Target, a hydrogenase maturation protease from Desulfobacterales: MSHNAKKRIVCVGNRYRPEDSAGPMVYDQLVSDRLPRDIEVIDGGLAGLNLLRFIHGADRVVFIDAVNGFGPSNGVIVLDAKDASRHADTIFGHSAGLSYCLRVLPEVHDGKLPEIFVVGIEGTTDPDIILKAASMSLKIAAEGYSLK

Starting binder, a 93-residue minibinder: NKEKEFIKEATQEIMDLLEEKGIDVSKIEDPEEDFLDALNDDDASLEEIQKRGEEFIAAAKEEVVKNLDEEDQVDFEILFKALLYLVLFENLQ

This is the structural model for those sequences.
Amino acid sequence: MSHNAKKRIVCVGNRYRPEDSAGPMVYDQLVSDRLPRDIEVIDGGLAGLNLLRFIHGADRVVFIDAVNGFGPSNGVIVLDAKDASRHADTIFGHSAGLSYCLRVLPEVHDGKLPEIFVVGIEGTTDPDIILKAASMSLKIAAEGYSLK
Amino acid sequence: NKEKEFIKEATQEIMDLLEEKGIDVSKIEDPEEDFLDALNDDDASLEEIQKRGEEFIAAAKEEVVKNLDEEDQVDFEILFKALLYLVLFENLQ
């Protein structure tokens, strides 16, 4: 079955590598609880071209991924698609696939692009940070995000 | 070259997805091997890499159209468009 929800949270990472497991851990947290009916949570797996399949038909997509380069002991950060695609070489060193997908997307997408945000988790899989990322992702998926 | 590495990973990912959908990928394996060989060949021209990429995509698309329903065809079409864009317009040298 294709993904039909207009608001999606796509968790990216490798569950079996500690430095890349934050996305999968947020996935586990989100699916263990009741979700709004109009939001779908997707196990996106490893960051690759595959992620483009989860964007089609959406109004808003929130990607959750491990990030680097924002500073020591950072918890959770929110990037829009432009910032994420621009900083690919710095931010997503071992999972640069998301940034390539975001760069290619305007060139291959039919119609209006969805709103796209990245919720990044840096340097930790502390349960409190995982819960924070899950909560922020739900809010952003539902309402969008405005950087001020 | 990071772009070539991503393209090789994307090619393998497409093959894995086709297998998950139950497609016999044996008809795609020779075009896949030729494409990967061109990507790994430091002496291959950009034109050769692009030609092999187009041949791989055509072979994979043929099997998708023949064997999968419309929803799955849409899913693979965006992947094929993206791979083709990368092959034609990324710096592979």

The site combines the target's hydrophobic L49, L52, Y100, V104 and V108 with polar neighbours such as N50, R53, H56 and E107. The binder meets it with helix 1, bearing F6 and E13, and helix 4, bearing I78, L79 and Y85.

All structures and binding effects here are computed, not measured. Mutations are always in the binder, and each variant is built on and compared with the incumbent, the best design so far.

## Variant 1

Problem: Should E3→Q/F6→L/V74→Y be avoided?

Solution: Yes, predicted binding drops sharply, and the starting design stays. F6 in helix 1 lies against target G48, L49, G97 and Y100, while E3 grazes Y100 and V74 in helix 4 meets H56. The variant cannot be placed reliably. Losing the broad aromatic ring may matter, but no mutation is isolated.

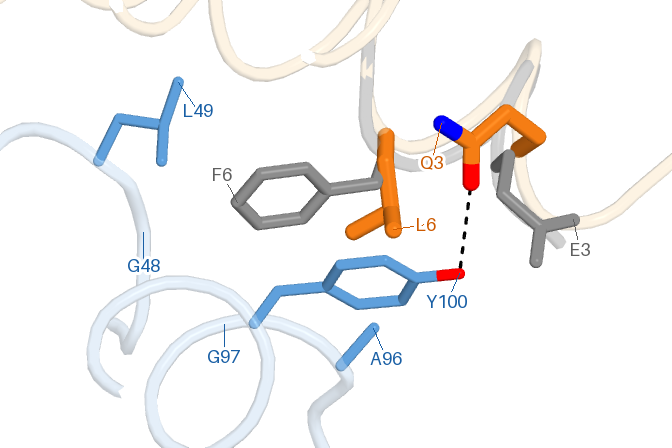
F6→L and E3→Q near target G48, L49, G97 and Y100, with old side chains gray, new ones orange and target residues blue. These views use one predicted model apiece and draw its polar contacts as dashes; only those that persist from model to model count as bonds in the text.

## Variant 2

Problem: Is D75→I harmful or helpful to the complex?

Solution: Helpful, the model predicts, and this becomes the incumbent. In helix 4, aspartate touches target R53, whereas isoleucine reaches H56 too. A branched hydrocarbon probably suits their flat faces, outweighing lost contacts such as binder K81's salt bridge to target D110.

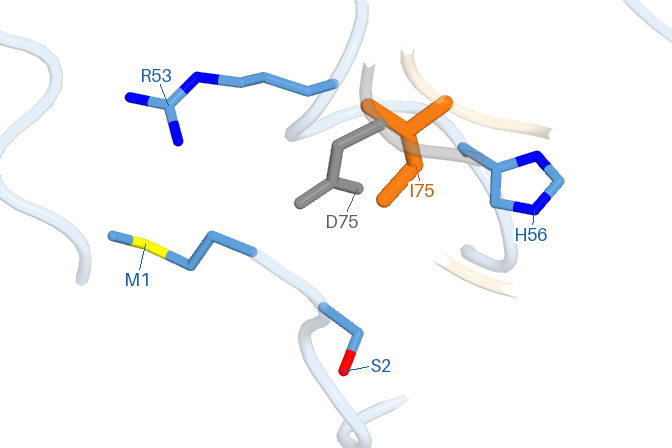
D75→I beside target R53 and H56.

## Variant 3

Problem: How does E20→I/K81→I/L83→V affect recognition of the target?

Solution: Predicted recognition suffers, so the incumbent stands. Position 20 in helix 1 has no lasting contact either way. In helix 4, position 81 still meets target V108 and position 83 still grazes L49. These similar contacts do not explain the decline.

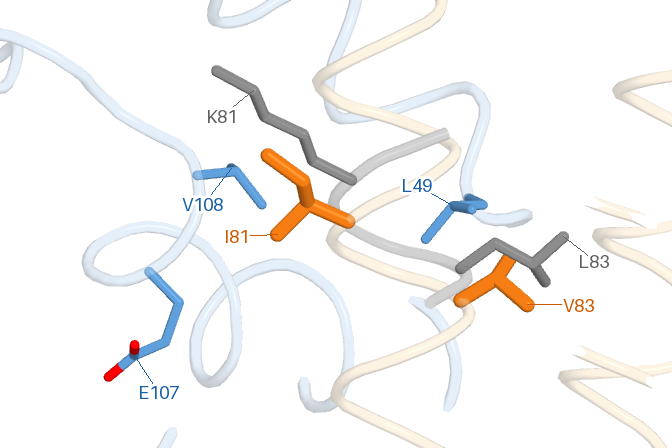
K81→I and L83→V near target L49, E107 and V108.

## Variant 4

Problem: Should K2→Q/V74→F/K81→L be avoided?

Solution: Yes, modelled binding falls steeply, and none is kept. Neutral glutamine loses K2's salt bridge to target D89, and binder E13 loses its hydrogen bond to the target's N50 backbone. F74 makes fuller contact with target H56 and L81 still meets V108, but the polar losses may count for more.

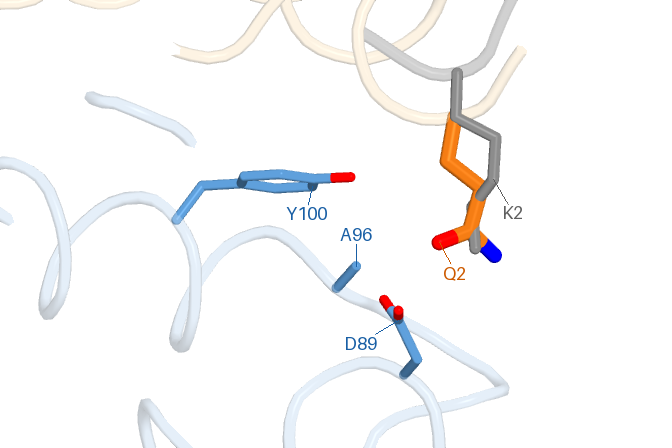
K2→Q near target D89, A96 and Y100.

## Variant 5

Problem: Does E3→V/L86→Y harm or help the complex?

Solution: It helps, by prediction, and both mutations join the incumbent. E3 only skims target Y100, whereas valine settles against it. In helix 4, L86 grazes target L49 and Y100, whereas tyrosine lies against Y100 and V104 and hydrogen-bonds to the Y100 backbone. Enclosing Y100 from both helices plausibly explains the gain.

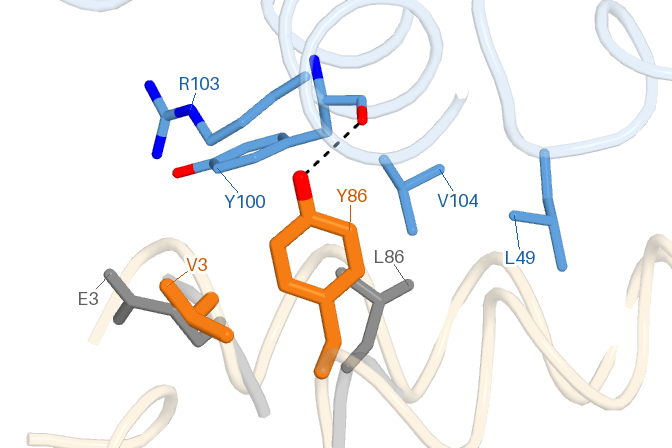
L86→Y and E3→V around target Y100 and V104.

## Variant 6

Problem: What does V3→E/I75→E/Y86→L do to recognition?

Solution: Recognition is predicted to suffer, and the incumbent stays. E3 still touches target Y100, and E75 adds a salt bridge to R53. Leucine at 86 keeps target V104 but, lacking a ring and hydroxyl, gives up both the contact and the hydrogen bond with Y100. The new charge pairing apparently cannot compensate.

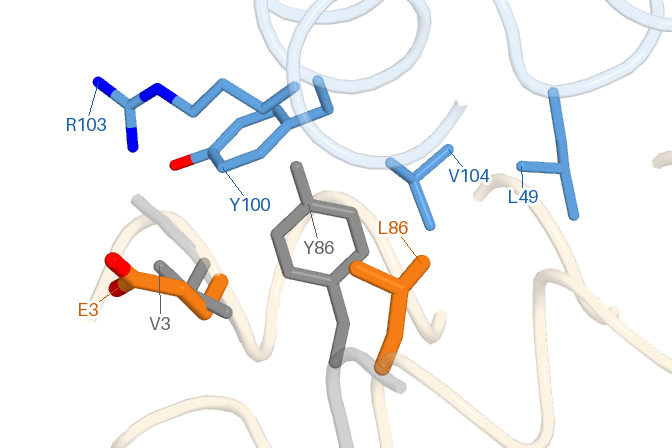
Y86→L and V3→E near target Y100 and V104.

## Variant 7

Problem: Should Y85→W be avoided?

Solution: Not necessarily; it is neutral in the prediction, and the incumbent keeps tyrosine. Either ring rests on target V104 and E107 from helix 4, so the larger one finds no new partner.

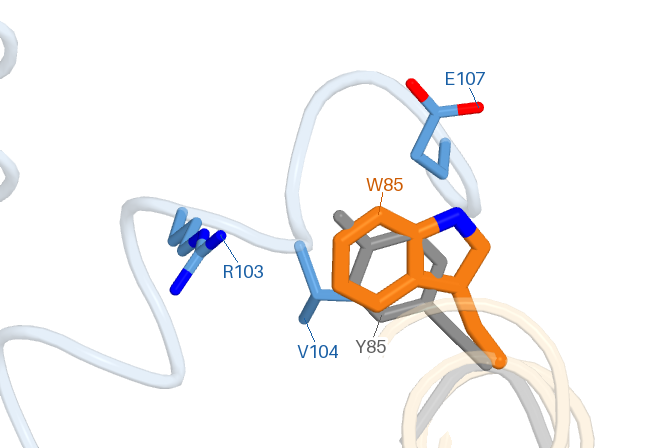
Y85→W beside target V104 and E107.

## Variant 8

Problem: Is F6→Y harmful or helpful?

Solution: Harmful, according to the model, so F6 stays. Tyrosine retains target G97 and Y100 and hydrogen-bonds to the L49 backbone, but loses the close fit against G48 and L49. Binder V3 also leaves target Y100. Accommodating the hydroxyl may displace the ring from a snug hydrophobic seat.

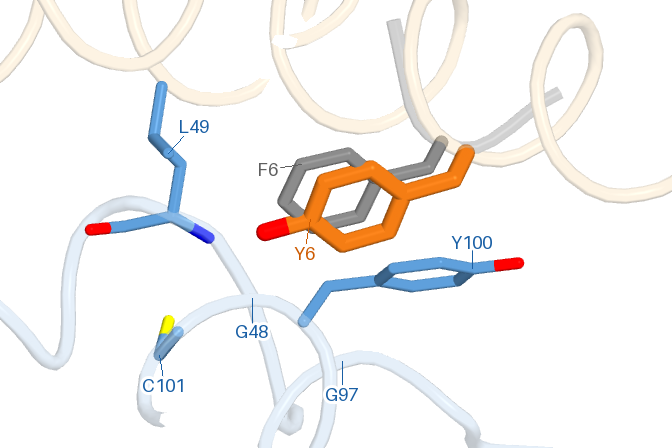
F6→Y among target G48, L49, G97 and Y100.

## Variant 9

Problem: Can you help me understand Q12→R's effect on recognition?

Solution: Predicted recognition looks essentially the same, and the mutation is not adopted. Neither side chain at this helix 1 position holds a target contact, so the added charge seems to lack a partner.

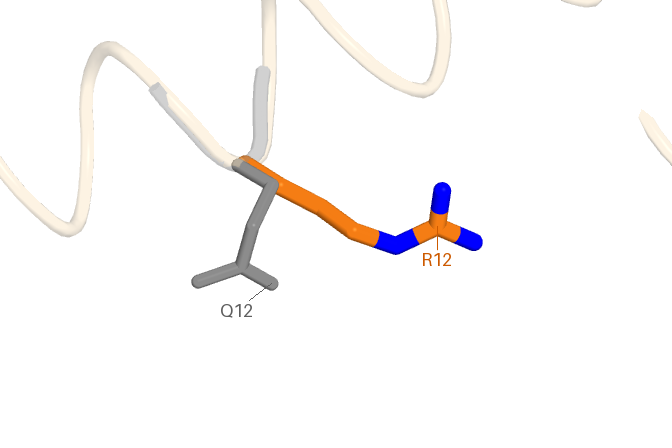
Q12→R, with no target residue close enough to draw.

## Variant 10

Problem: Should F6→L/I14→L/V74→R be avoided?

Solution: Yes, computed binding drops, leaving the incumbent in place. Leucine at 6 keeps target Y100 but loses G48, L49 and G97. Position 14 in helix 1 still meets target L49, while R74 loses valine's light touch on H56. Binder Y86 also loses its hydrogen bond. Leucine may underfill F6's space, though the mutations cannot be separated.

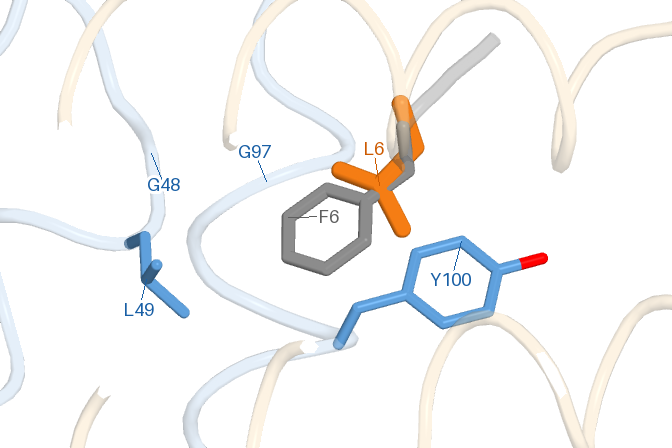
F6→L near target G48, L49, G97 and Y100.

## Variant 11

Problem: Is K2→S/A10→K/E71→Y harmful or helpful?

Solution: Very harmful in the prediction, and all are discarded. In the incumbent, K2 skims target D89 and Y100, A10 in helix 1 sits against L49, and E71 in helix 4 hydrogen-bonds to target S2. No trustworthy arrangement emerges for the variant. A long, charged lysine crowding L49 is one possible cause.

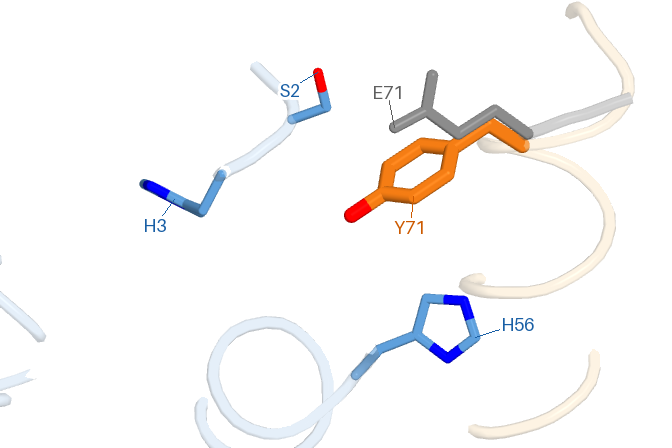
E71→Y near target S2, H3 and H56.

## Variant 12

Problem: How does N40→S affect recognition?

Solution: Modelled recognition is about the same, so the incumbent remains. This helix 2 position has no persistent target contact with either small polar residue. Binder K21, I75 and F76 pick up target M1, without evident benefit.

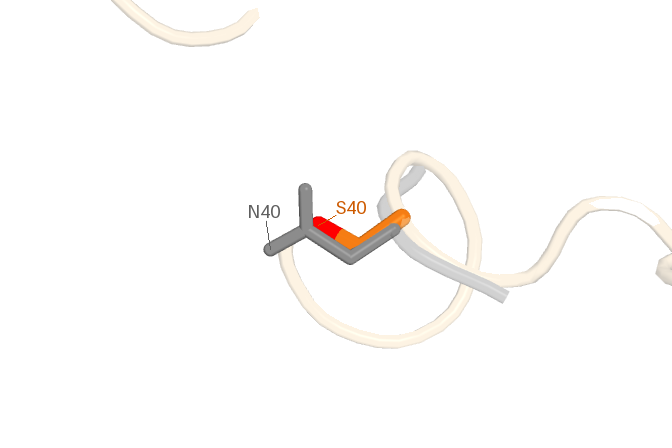
N40→S, with no target residue within drawing range.

## Variant 13

Problem: Should A10→G/F35→L/Y85→W be avoided?

Solution: No, it boosts predicted binding and becomes the incumbent. Glycine loosens position 10's contact with target L49, position 35 in helix 2 stays off the interface, and W85 keeps target V104 and E107. Meanwhile binder K2 gains target Y100, F6 gains C101, and E13 adds a hydrogen bond to N50.

Removing alanine's methyl may let helix 1 settle closer. Y85→W was neutral alone, which points to the other mutations or the combination.

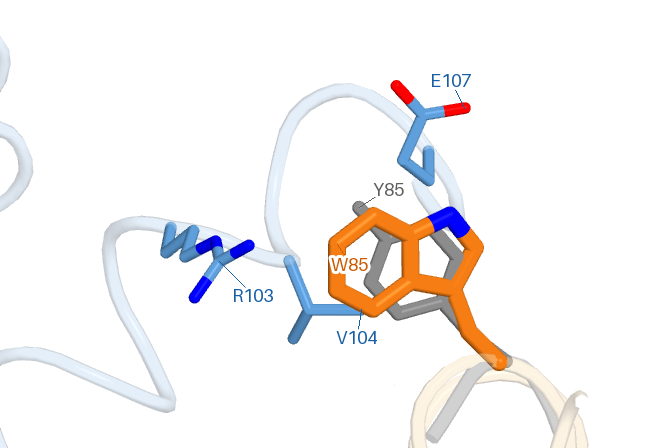
Y85→W near target R103, V104 and E107.

## Variant 14

Problem: Does K2→P/L36→I/L84→F harm or help the complex?

Solution: The predicted harm is large, and the incumbent holds. K2 hydrogen-bonds to the target's D89 backbone and leans on Y100, whereas proline has no donor and only brushes Y100. Binder E13 also loses its added bond to target N50. Positions 36 (helix 2) and 84 (helix 4) stay off the interface, though they could affect the fold.

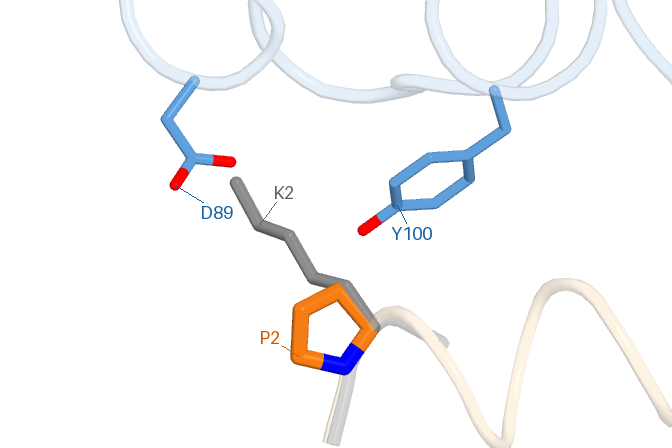
K2→P beside target D89 and Y100.

## Variant 15

Problem: What is the effect of L79→A on recognition?

Solution: Predicted recognition suffers badly, so L79 stays. From helix 4, leucine spans target L49, L52 and R53, and with alanine the model finds no dependable placement. A lone methyl probably leaves a cavity at the heart of the interface.

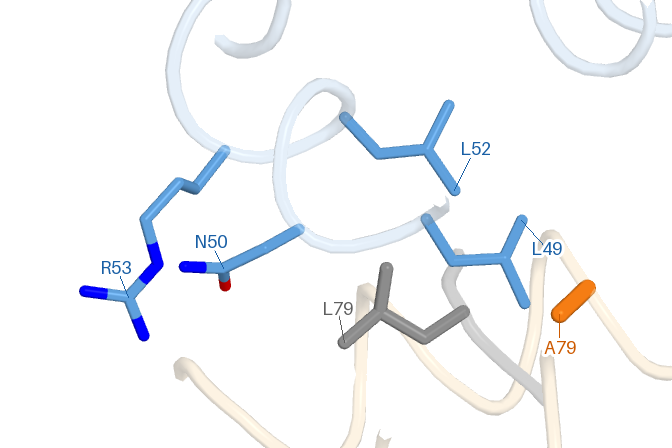
L79→A near target L49, L52 and R53.

## The overall best

Variant 13 carries E3→V/A10→G/F35→L/D75→I/Y85→W/L86→Y. It is predicted to bind far better than the start, with a confidently modelled interface.

Final binder: NKVKEFIKEGTQEIMDLLEEKGIDVSKIEDPEEDLLDALNDDDASLEEIQKRGEEFIAAAKEEVVKNLDEEDQVIFEILFKALLWYVLFENLQ

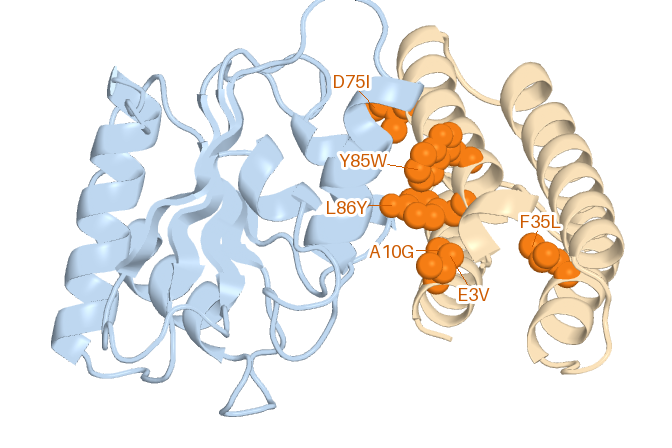
The final complex, with the target pale blue, the binder pale orange and side chains that differ from the start as orange spheres.

## What this target wants

The predictions favor hydrophobic cover over target L49, L52, R53 and H56. Single mutations support phenylalanine over tyrosine at binder position 6, leucine over alanine at 79, and isoleucine over aspartate at 75. Binder I14, I78 and L83 complete that cover.

Around target Y100 and V104, the predictions favor binder V3 with Y86, whose ring and hydroxyl supply both packing and a hydrogen bond. Either tyrosine or tryptophan serves at 85. The best design also has a tiny residue at 10, K2 bonding to target D89, and E13 bonding to the target's L49 backbone and N50.

The models argue against shrinking L79 or adding a hydroxyl to F6. Replacing K2, V74 or K81, or putting leucine at 6 or lysine at 10, also accompanies weaker predicted binding, though always alongside other mutations. The changes tried at 12 and 40, away from the interface, offer no predicted gain.